How can one small protein fit a surface where greasy side chains lie among arginines and lysines, and where strands expose backbone groups that need hydrogen bonds? This is the problem posed by Psb28, a photosystem II reaction center protein from Synechococcus sp., the target of a 90-residue minibinder. All structures and effects described here come from computation, and none has been confirmed by experiment.

Target sequence: MATIEFSPGIPEVPTQVRLLKSKTGKRGSAIFRFEELKSDTQSILGMRMIDEEGELTTRNIKAKFLNGEFKALEVIYDMETEAEWERFLRFMERFSAANQMGMA

Starting binder sequence: GPPRYSLLVLNEKGEPLAFIRDLSEDDMRFFADAFDGYDDGDKVRLGERAKVKVYEDTPESRAYLKKLQKQYPDVPLFEFVDRDWFLPNQ

Co-folded model of the target and the binder:
């Protein structure tokens, strides 16, 4: 049910997701790394995180190349409130379970 | 114990955008790569290029970064959340 898409209808799975949280405030950041993509990197303008509660989006996306060859897509999703943080965690719990991602 | 690291993320003017503390070497490399606006592909999507400075944690670097944080109290100080997801090797 929970999916990540760069192009409509094309599900993607990141190689890794790591989180940062501010100890003195409510800010948080999730960093996604995709080492393989099904979508065409030249047409990517945003990332959609879709589950039963709706969509979360970000446009903070950087493609990394080495010698002209795609190496990774790195995506940053920033959160300003605890509600955004908690909503994101619910998405990630659903997404990781649906895609059999490990947790460290 | 193993060395720990901190990151300082700067805008083009050299002003702090974020402080990230208490990272392992692996986490340091991951986040530095993610926040650095410079890469081989020269692709920065957000319009401004960020620069990342890496500090091994020492009494000296901690003191410097603490002083800088006091000068920029509205800039977030992040820590790694011991909760990450990874795709097992295929």
């Amino acid at each position: 049910m929970a999916t990540i898409e760069f192009s409509p209808g094309i599900p993607e799975v990141p190689t890794q997701v790591r989180l940062l949280k501010s100890k003195t405030g409510k800010r948080g950041s999730a960093i996604f790394r995709f080492e393989e993509l099904k979508s065409d990197t030249q047409s990517i303008l945003g990332m959609r995180m879709i589950d039963e509660e709706g969509e979360l989006t970000t446009r903070n996306i950087k493609a990394k190349f080495l010698n002209g060859e795609f190496k990774a897509l790195e995506v940053i999703y920033d959160m300003e409130t605890e509600a955004e943080w908690e909503r994101f965690l619910r998405f990630m719990e659903r997404f990781s379970a649906a895609n059999q991602m490990g947790m460290a | 114990g193993p060395p720990r690291y901190s990151l300082l993320v700067l805008n083009e003017k050299g002003e702090p955008l974020a402080f990230i503390r208490d990272l392992s070497e692996d986490d340091m490399r991951f986040f530095a790569d993610a926040f650095d606006g410079y890469d081989d592909g020269d692709k920065v999507r957000l319009g401004e290029r960020a620069k990342v400075k890496v500090y091994e944690d020492t009494p000296e670097s901690r003191a410097y970064l603490k002083k800088l944080q006091k000068q920029y109290p509205d800039v977030p100080l992040f820590e790694f959340v011991d909760r990450d997801w990874f795709l097992p090797n295929q």

Each trial alters the incumbent, the best design so far, and is judged against it.

## Trial 1: position 78

Problem: What does F78->E do in a binder strand?

Solution: It is predicted to impair binding greatly, so the starting design stays. The phenyl ring lies against target L20, K21, S22, R27 and G28. Glutamate keeps the packing on L20 and S22, hydrogen-bonds to the S22 backbone and forms a salt bridge with R27. These polar bonds apparently cannot replace a broad nonpolar face, and the binder helix also loses salt bridges to target R18 and R33.

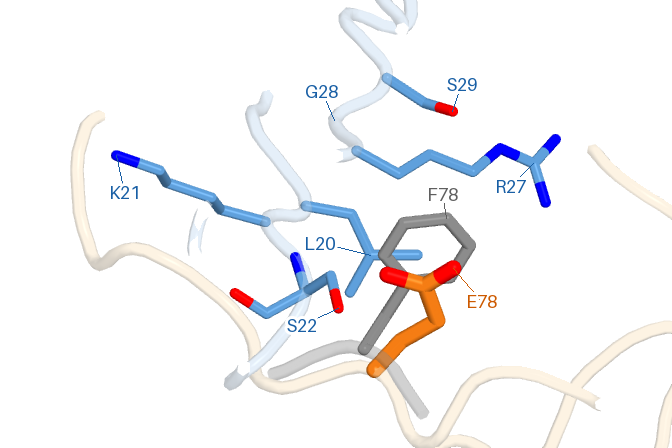
F78->E near target L20, S22 and R27, with the old side chain gray, the new one orange and target residues blue. Dashes in these pictures mark polar contacts in a single prediction; the text follows the consensus of the predictions, so the two can differ.

## Trial 2: positions 79 and 83

Problem: How do E79->V in that strand and R83->Q in the following loop fare?

Solution: Predicted affinity is lower, and both are dropped. Valine keeps the backbone bond to target K21 but cannot form glutamate's salt bridge with target K23. Glutamine rests on target M103 as arginine does. The missing charge pair is a plausible cause, though neither substitution is tested alone.

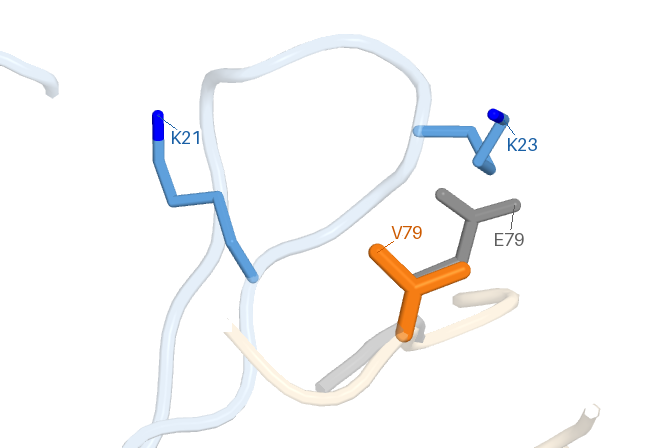
E79->V beside target K21 and K23.

## Trial 3: positions 30, 33 and 85

Problem: What follows from F30->E and D33->W in the helix, with W85->S in the last strand?

Solution: The variant is expected to be a weaker binder and is set aside. E30 pairs with target R33 but gives up the ring's contacts with Q16 and I31. W33 trades a salt bridge for packing around target K64 and E74. S85 only grazes the target, whereas tryptophan nestles among its V17, L19, M92, S96, M101 and M103. Lost nonpolar contact probably matters, but the binder also shifts, so blame cannot be apportioned.

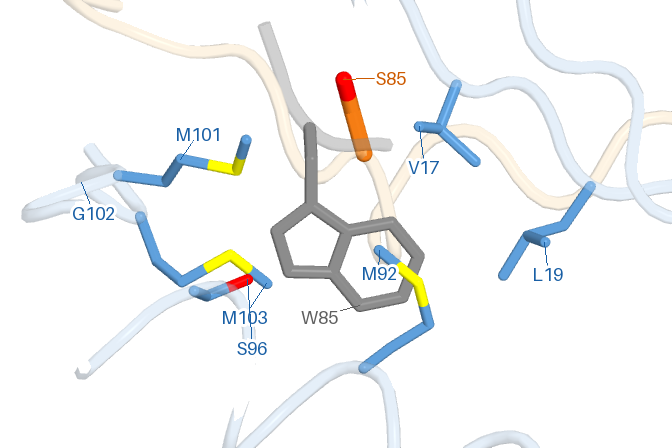
W85->S among target V17, L19, M92, S96, M101 and M103.

## Trial 4: positions 33 and 77

Problem: What is the effect of D33->S in the helix and L77->I in a strand?

Solution: The pair is predicted to improve binding and enters the incumbent. Aspartate forms a salt bridge with target R33 but sits near the like charge of target E74. Serine hydrogen-bonds to target E74 and K64 instead, which may relieve repulsion. Residue 77 hardly reaches the target in either form, though its contribution cannot be excluded.

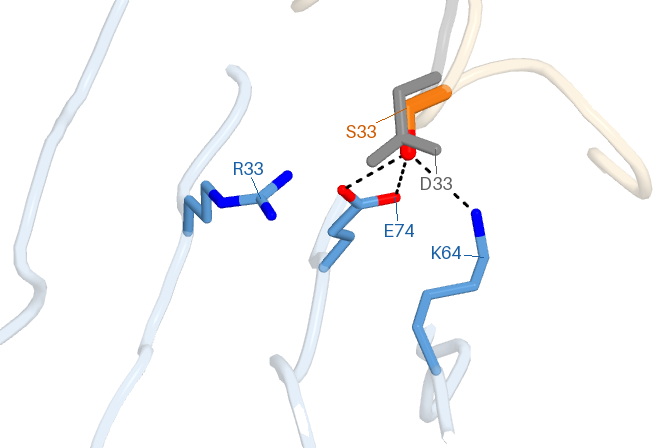
D33->S with target R33, K64 and E74.

## Trial 5: positions 38 and 77

Problem: How does the design respond to Y38->Q in a loop and I77->V in a strand?

Solution: Predicted affinity is essentially unchanged, and the incumbent stays. Glutamine keeps tyrosine's contact with target I76 but loses its hydrogen bond to target D78, suggesting that this bond is dispensable. Valine, like isoleucine, only brushes the target.

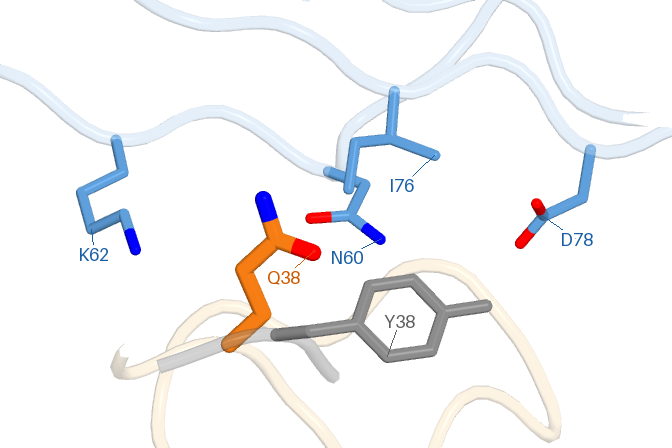
Y38->Q near target I76 and D78.

## Trial 6: position 78

Problem: What does F78->Q do at this strand position?

Solution: It is disfavored by the calculation, so phenylalanine remains. Glutamine touches target L20 and K21 and hydrogen-bonds to S29, but no longer covers S22, R27 and G28. With both a charged and a neutral polar replacement falling short, the ring's breadth and nonpolar character seem important.

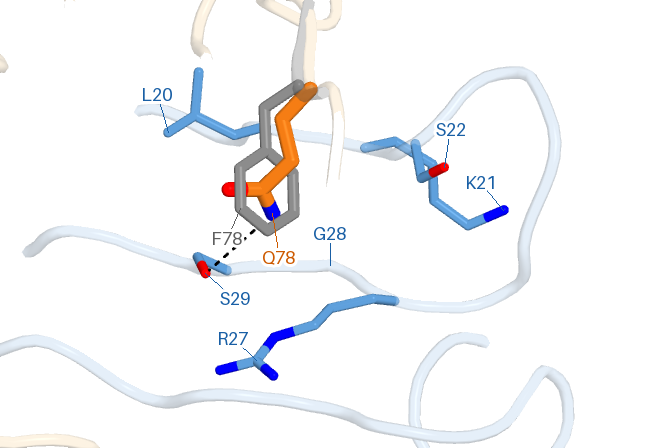
F78->Q near target L20, K21, R27 and S29.

## Trial 7: positions 84 and 86

Problem: What comes of D84->L and F86->L in the last strand?

Solution: The pair is computed to be about neutral and is not kept. In the incumbent, these positions make backbone bonds to target A104 and G102. The binder shifts, and the leucines bond to target V17 and T15 instead, while binder W85 loses its bond to V17. The new strand pairing may compensate for the old.

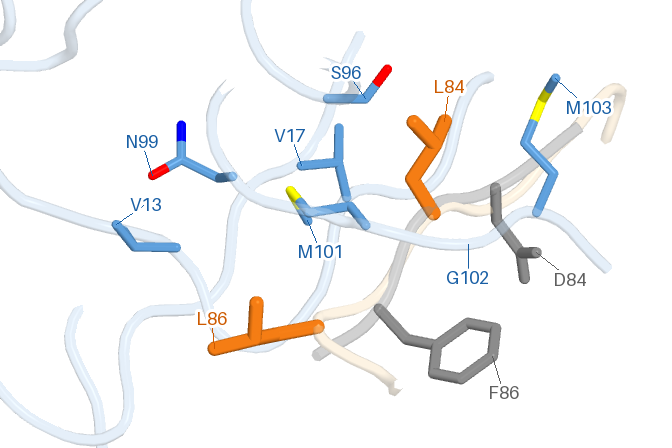
F86->L and D84->L near target V13, V17, G102 and M103.

## Trial 8: positions 38 and 85

Problem: How do Y38->D in a loop and W85->F in the last strand fare?

Solution: Binding is predicted to stay about the same, and neither is carried forward. Aspartate loses tyrosine's hold on target I76 and D78. Phenylalanine no longer reaches target L19 or M101, but keeps the backbone bond to V17 and packing against V17, M92, S96 and M103. A smaller aromatic ring appears sufficient here.

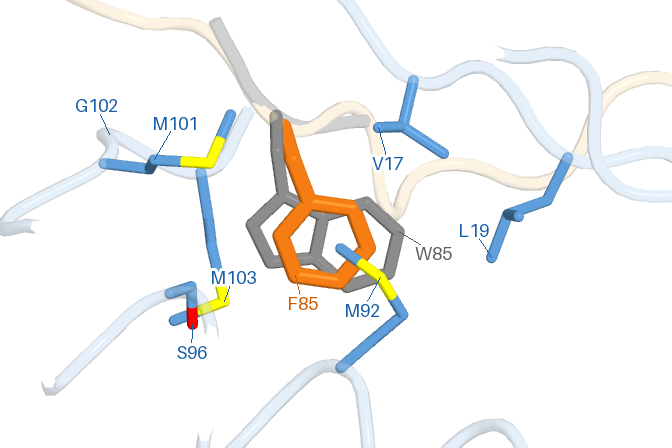
W85->F among target V17, L19, M92, M101 and M103.

## Trial 9: position 80

Problem: What happens with F80->K in a binder strand?

Solution: Predicted affinity is higher, and K80 joins the incumbent. Both side chains lie against target R18, so the contacts do not explain the gain. One possibility is that lysine's long hydrocarbon stem preserves the packing while its charged tip suits the surrounding water.

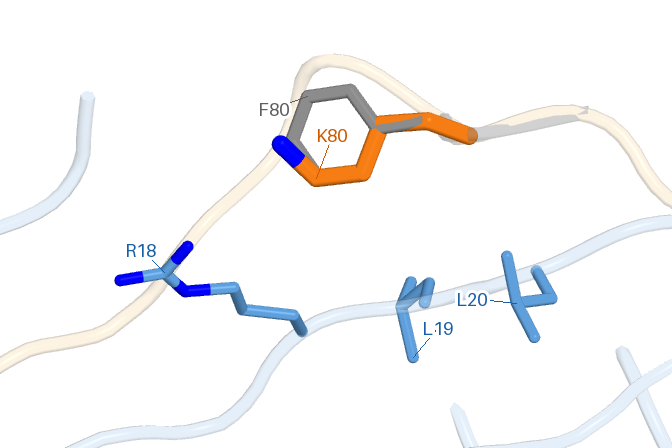
F80->K beside target R18, L19 and L20.

## Trial 10: positions 20, 37 and 43

Problem: What follows from I20->L and K43->N in strands, with G37->D in a loop?

Solution: The calculation has no clear preference, so the incumbent stands. Leucine meets target L20 just as isoleucine does. Positions 37 and 43 start with only glancing contacts; D37 now leans on target K62, and N43 touches target K64 and bonds to the F65 backbone. Hydrogen bonds lost from binder S33 and A34 may offset these additions.

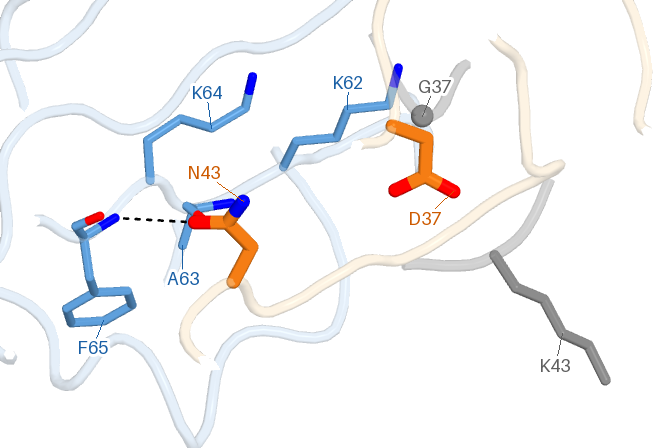
K43->N and G37->D near target K62, K64 and F65, with the old binder overlaid on the new pose.

## Trial 11: position 42

Problem: What does D42->T do in a binder strand?

Solution: Expected binding strength hardly moves, and aspartate stays. Threonine settles against target A63 and F65, whereas aspartate only skims target R59. Added contact evidently need not raise predicted affinity.

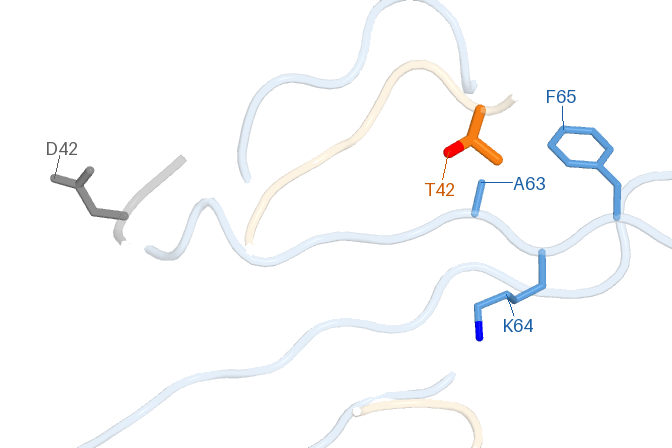
D42->T near target A63, K64 and F65, with the old binder overlaid on the new pose.

## Trial 12: position 46

Problem: How does L46->G, farther along that strand, fare?

Solution: It is computed to be roughly neutral and is not adopted here. Leucine makes only faint contact with target A63, and glycine with target N60, so the side chain seems to contribute little to the interface.

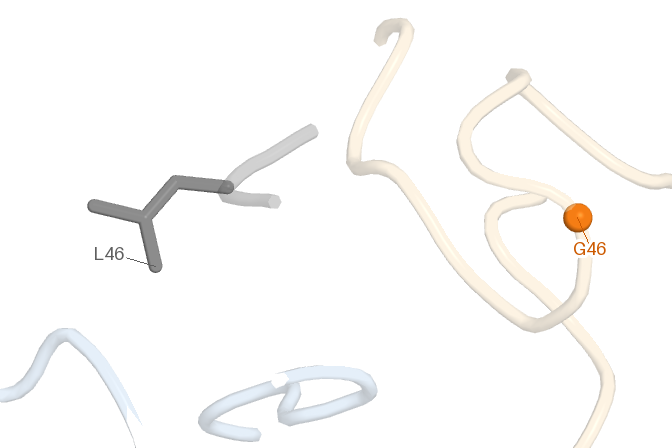
L46->G, with the old binder overlaid on the new pose and no target residue near enough to draw.

## Trial 13: positions 33, 42 and 83

Problem: What comes of S33->D in the helix, D42->S in a strand and R83->V in a loop?

Solution: Predicted affinity is about level, leaving the incumbent in place. D33 replaces serine's side-chain hydrogen bonds with salt bridges to target R33 and K64, but again lies near target E74. S42 loses a marginal contact, and V83 packs more closely on target M103. Either the effects cancel, or serine's advantage is smaller than trial 4 suggests.

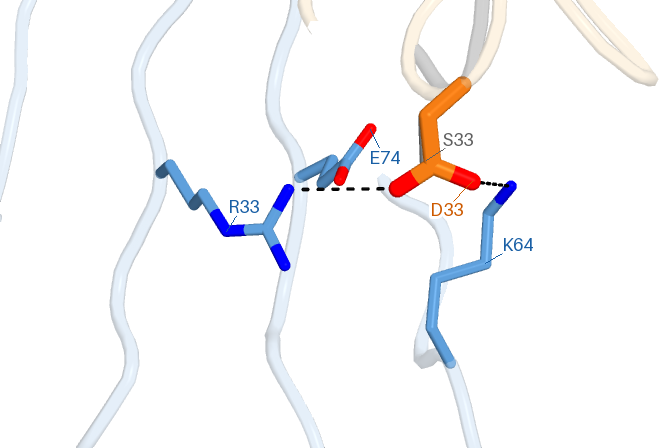
S33->D with target R33, K64 and E74.

## Trial 14: position 80

Problem: What happens with K80->V at this strand position?

Solution: It is predicted to impair binding, so lysine is retained. Valine loses the contact with target R18 and only grazes target L19 and L20. Phenylalanine and lysine both reach R18, which suggests that valine is too short, although reach does not explain lysine's lead over phenylalanine.

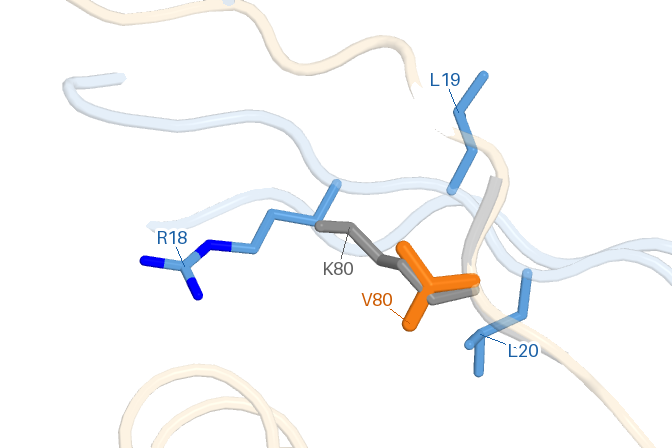
K80->V beside target R18, L19 and L20.

## Trial 15: positions 37, 45 and 46

Problem: What is the effect of G37->S in a loop, with R45->I and L46->G in a strand?

Solution: The set is slightly favored by the calculation, and all three enter the incumbent. Where R45 and L46 scarcely meet the target, I45 packs against its I44, L45 and I61, and both new residues make backbone bonds to I61. S37, like glycine, only brushes target K62. Strand-favoring isoleucine plausibly suits this nonpolar patch, and L46->G alone is neutral, but the gain belongs to the combination.

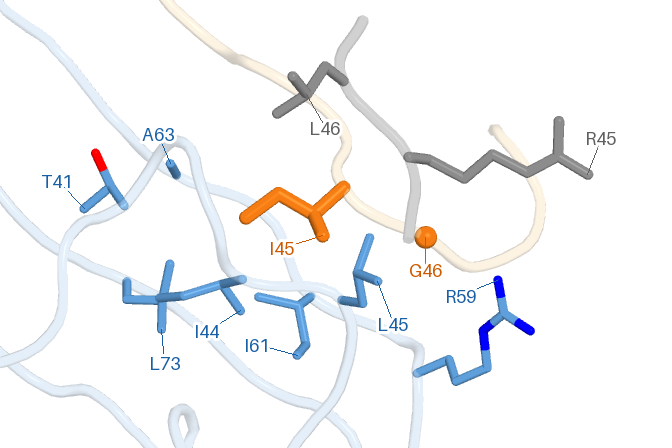
R45->I and L46->G near target I44, L45 and I61.

## Trial 16: positions 43 and 82

Problem: How do K43->Y in a strand and D82->P in a loop fare?

Solution: The variant is expected to be a much weaker binder and is dropped. Its placement is too uncertain to assign new contacts. In the incumbent, K43 makes a backbone bond to target A63, and D82 hardly touches target A104. Proline might distort the loop between two target-binding strands, but either substitution could be responsible.

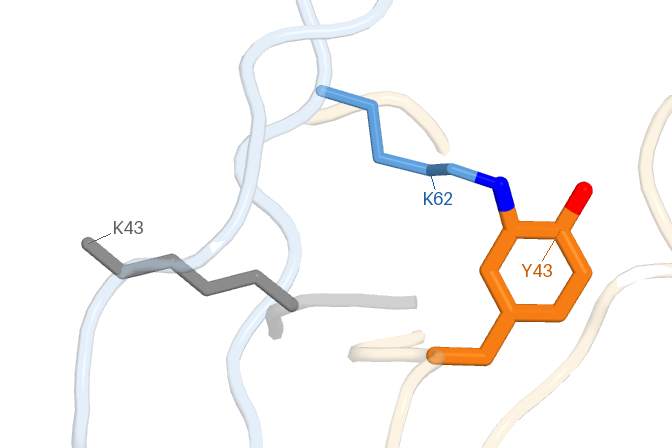
K43->Y near target K62, with the old binder overlaid on the new pose.

## What the target wants

The best design comes from trial 15 and carries D33->S, G37->S, R45->I, L46->G, L77->I and F80->K. Its interface is modelled with confidence, and its predicted affinity is far higher than the starting binder's.

Final binder sequence: GPPRYSLLVLNEKGEPLAFIRDLSEDDMRFFASAFDSYDDGDKVIGGERAKVKVYEDTPESRAYLKKLQKQYPDVPIFEKVDRDWFLPNQ

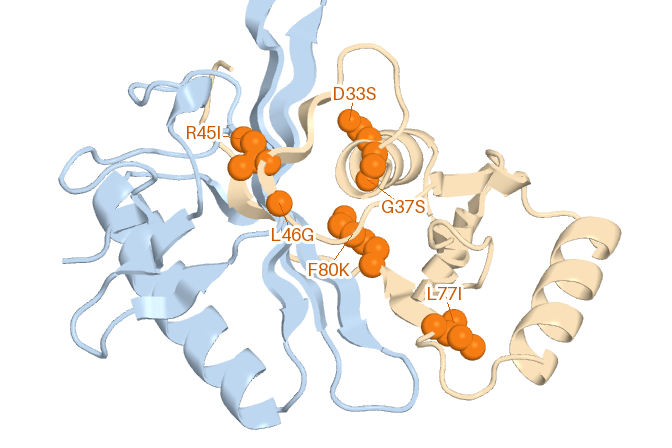
The whole final complex, with the target pale blue, the binder pale orange and side chains that differ from the start as orange spheres.

The predictions favor a binder that pairs backbones with the target's strands and covers the nonpolar patches beside them. Binder positions 79, 81 and 84 to 87 supply much of that pairing, with more from 43, 45 and 46. In the helix, binder F30, F31 and F35 gather around target I31, while binder D26 and D27 pair with target R18, though no trial isolates these roles.

Among the side chains tried, the calculation prefers phenylalanine at binder position 78 and lysine at 80, and accepts tryptophan or phenylalanine at 85. Combined substitutions give more tentative support to glutamate at 79, serine at 33, and isoleucine at 45 next to glycine at 46. Positions 38 and 42 appear tolerant. The predictions argue against glutamate or glutamine at 78 and valine at 80 and, less certainly, against replacing the rings at 30 and 85 with smaller polar groups or combining tyrosine at 43 with proline at 82.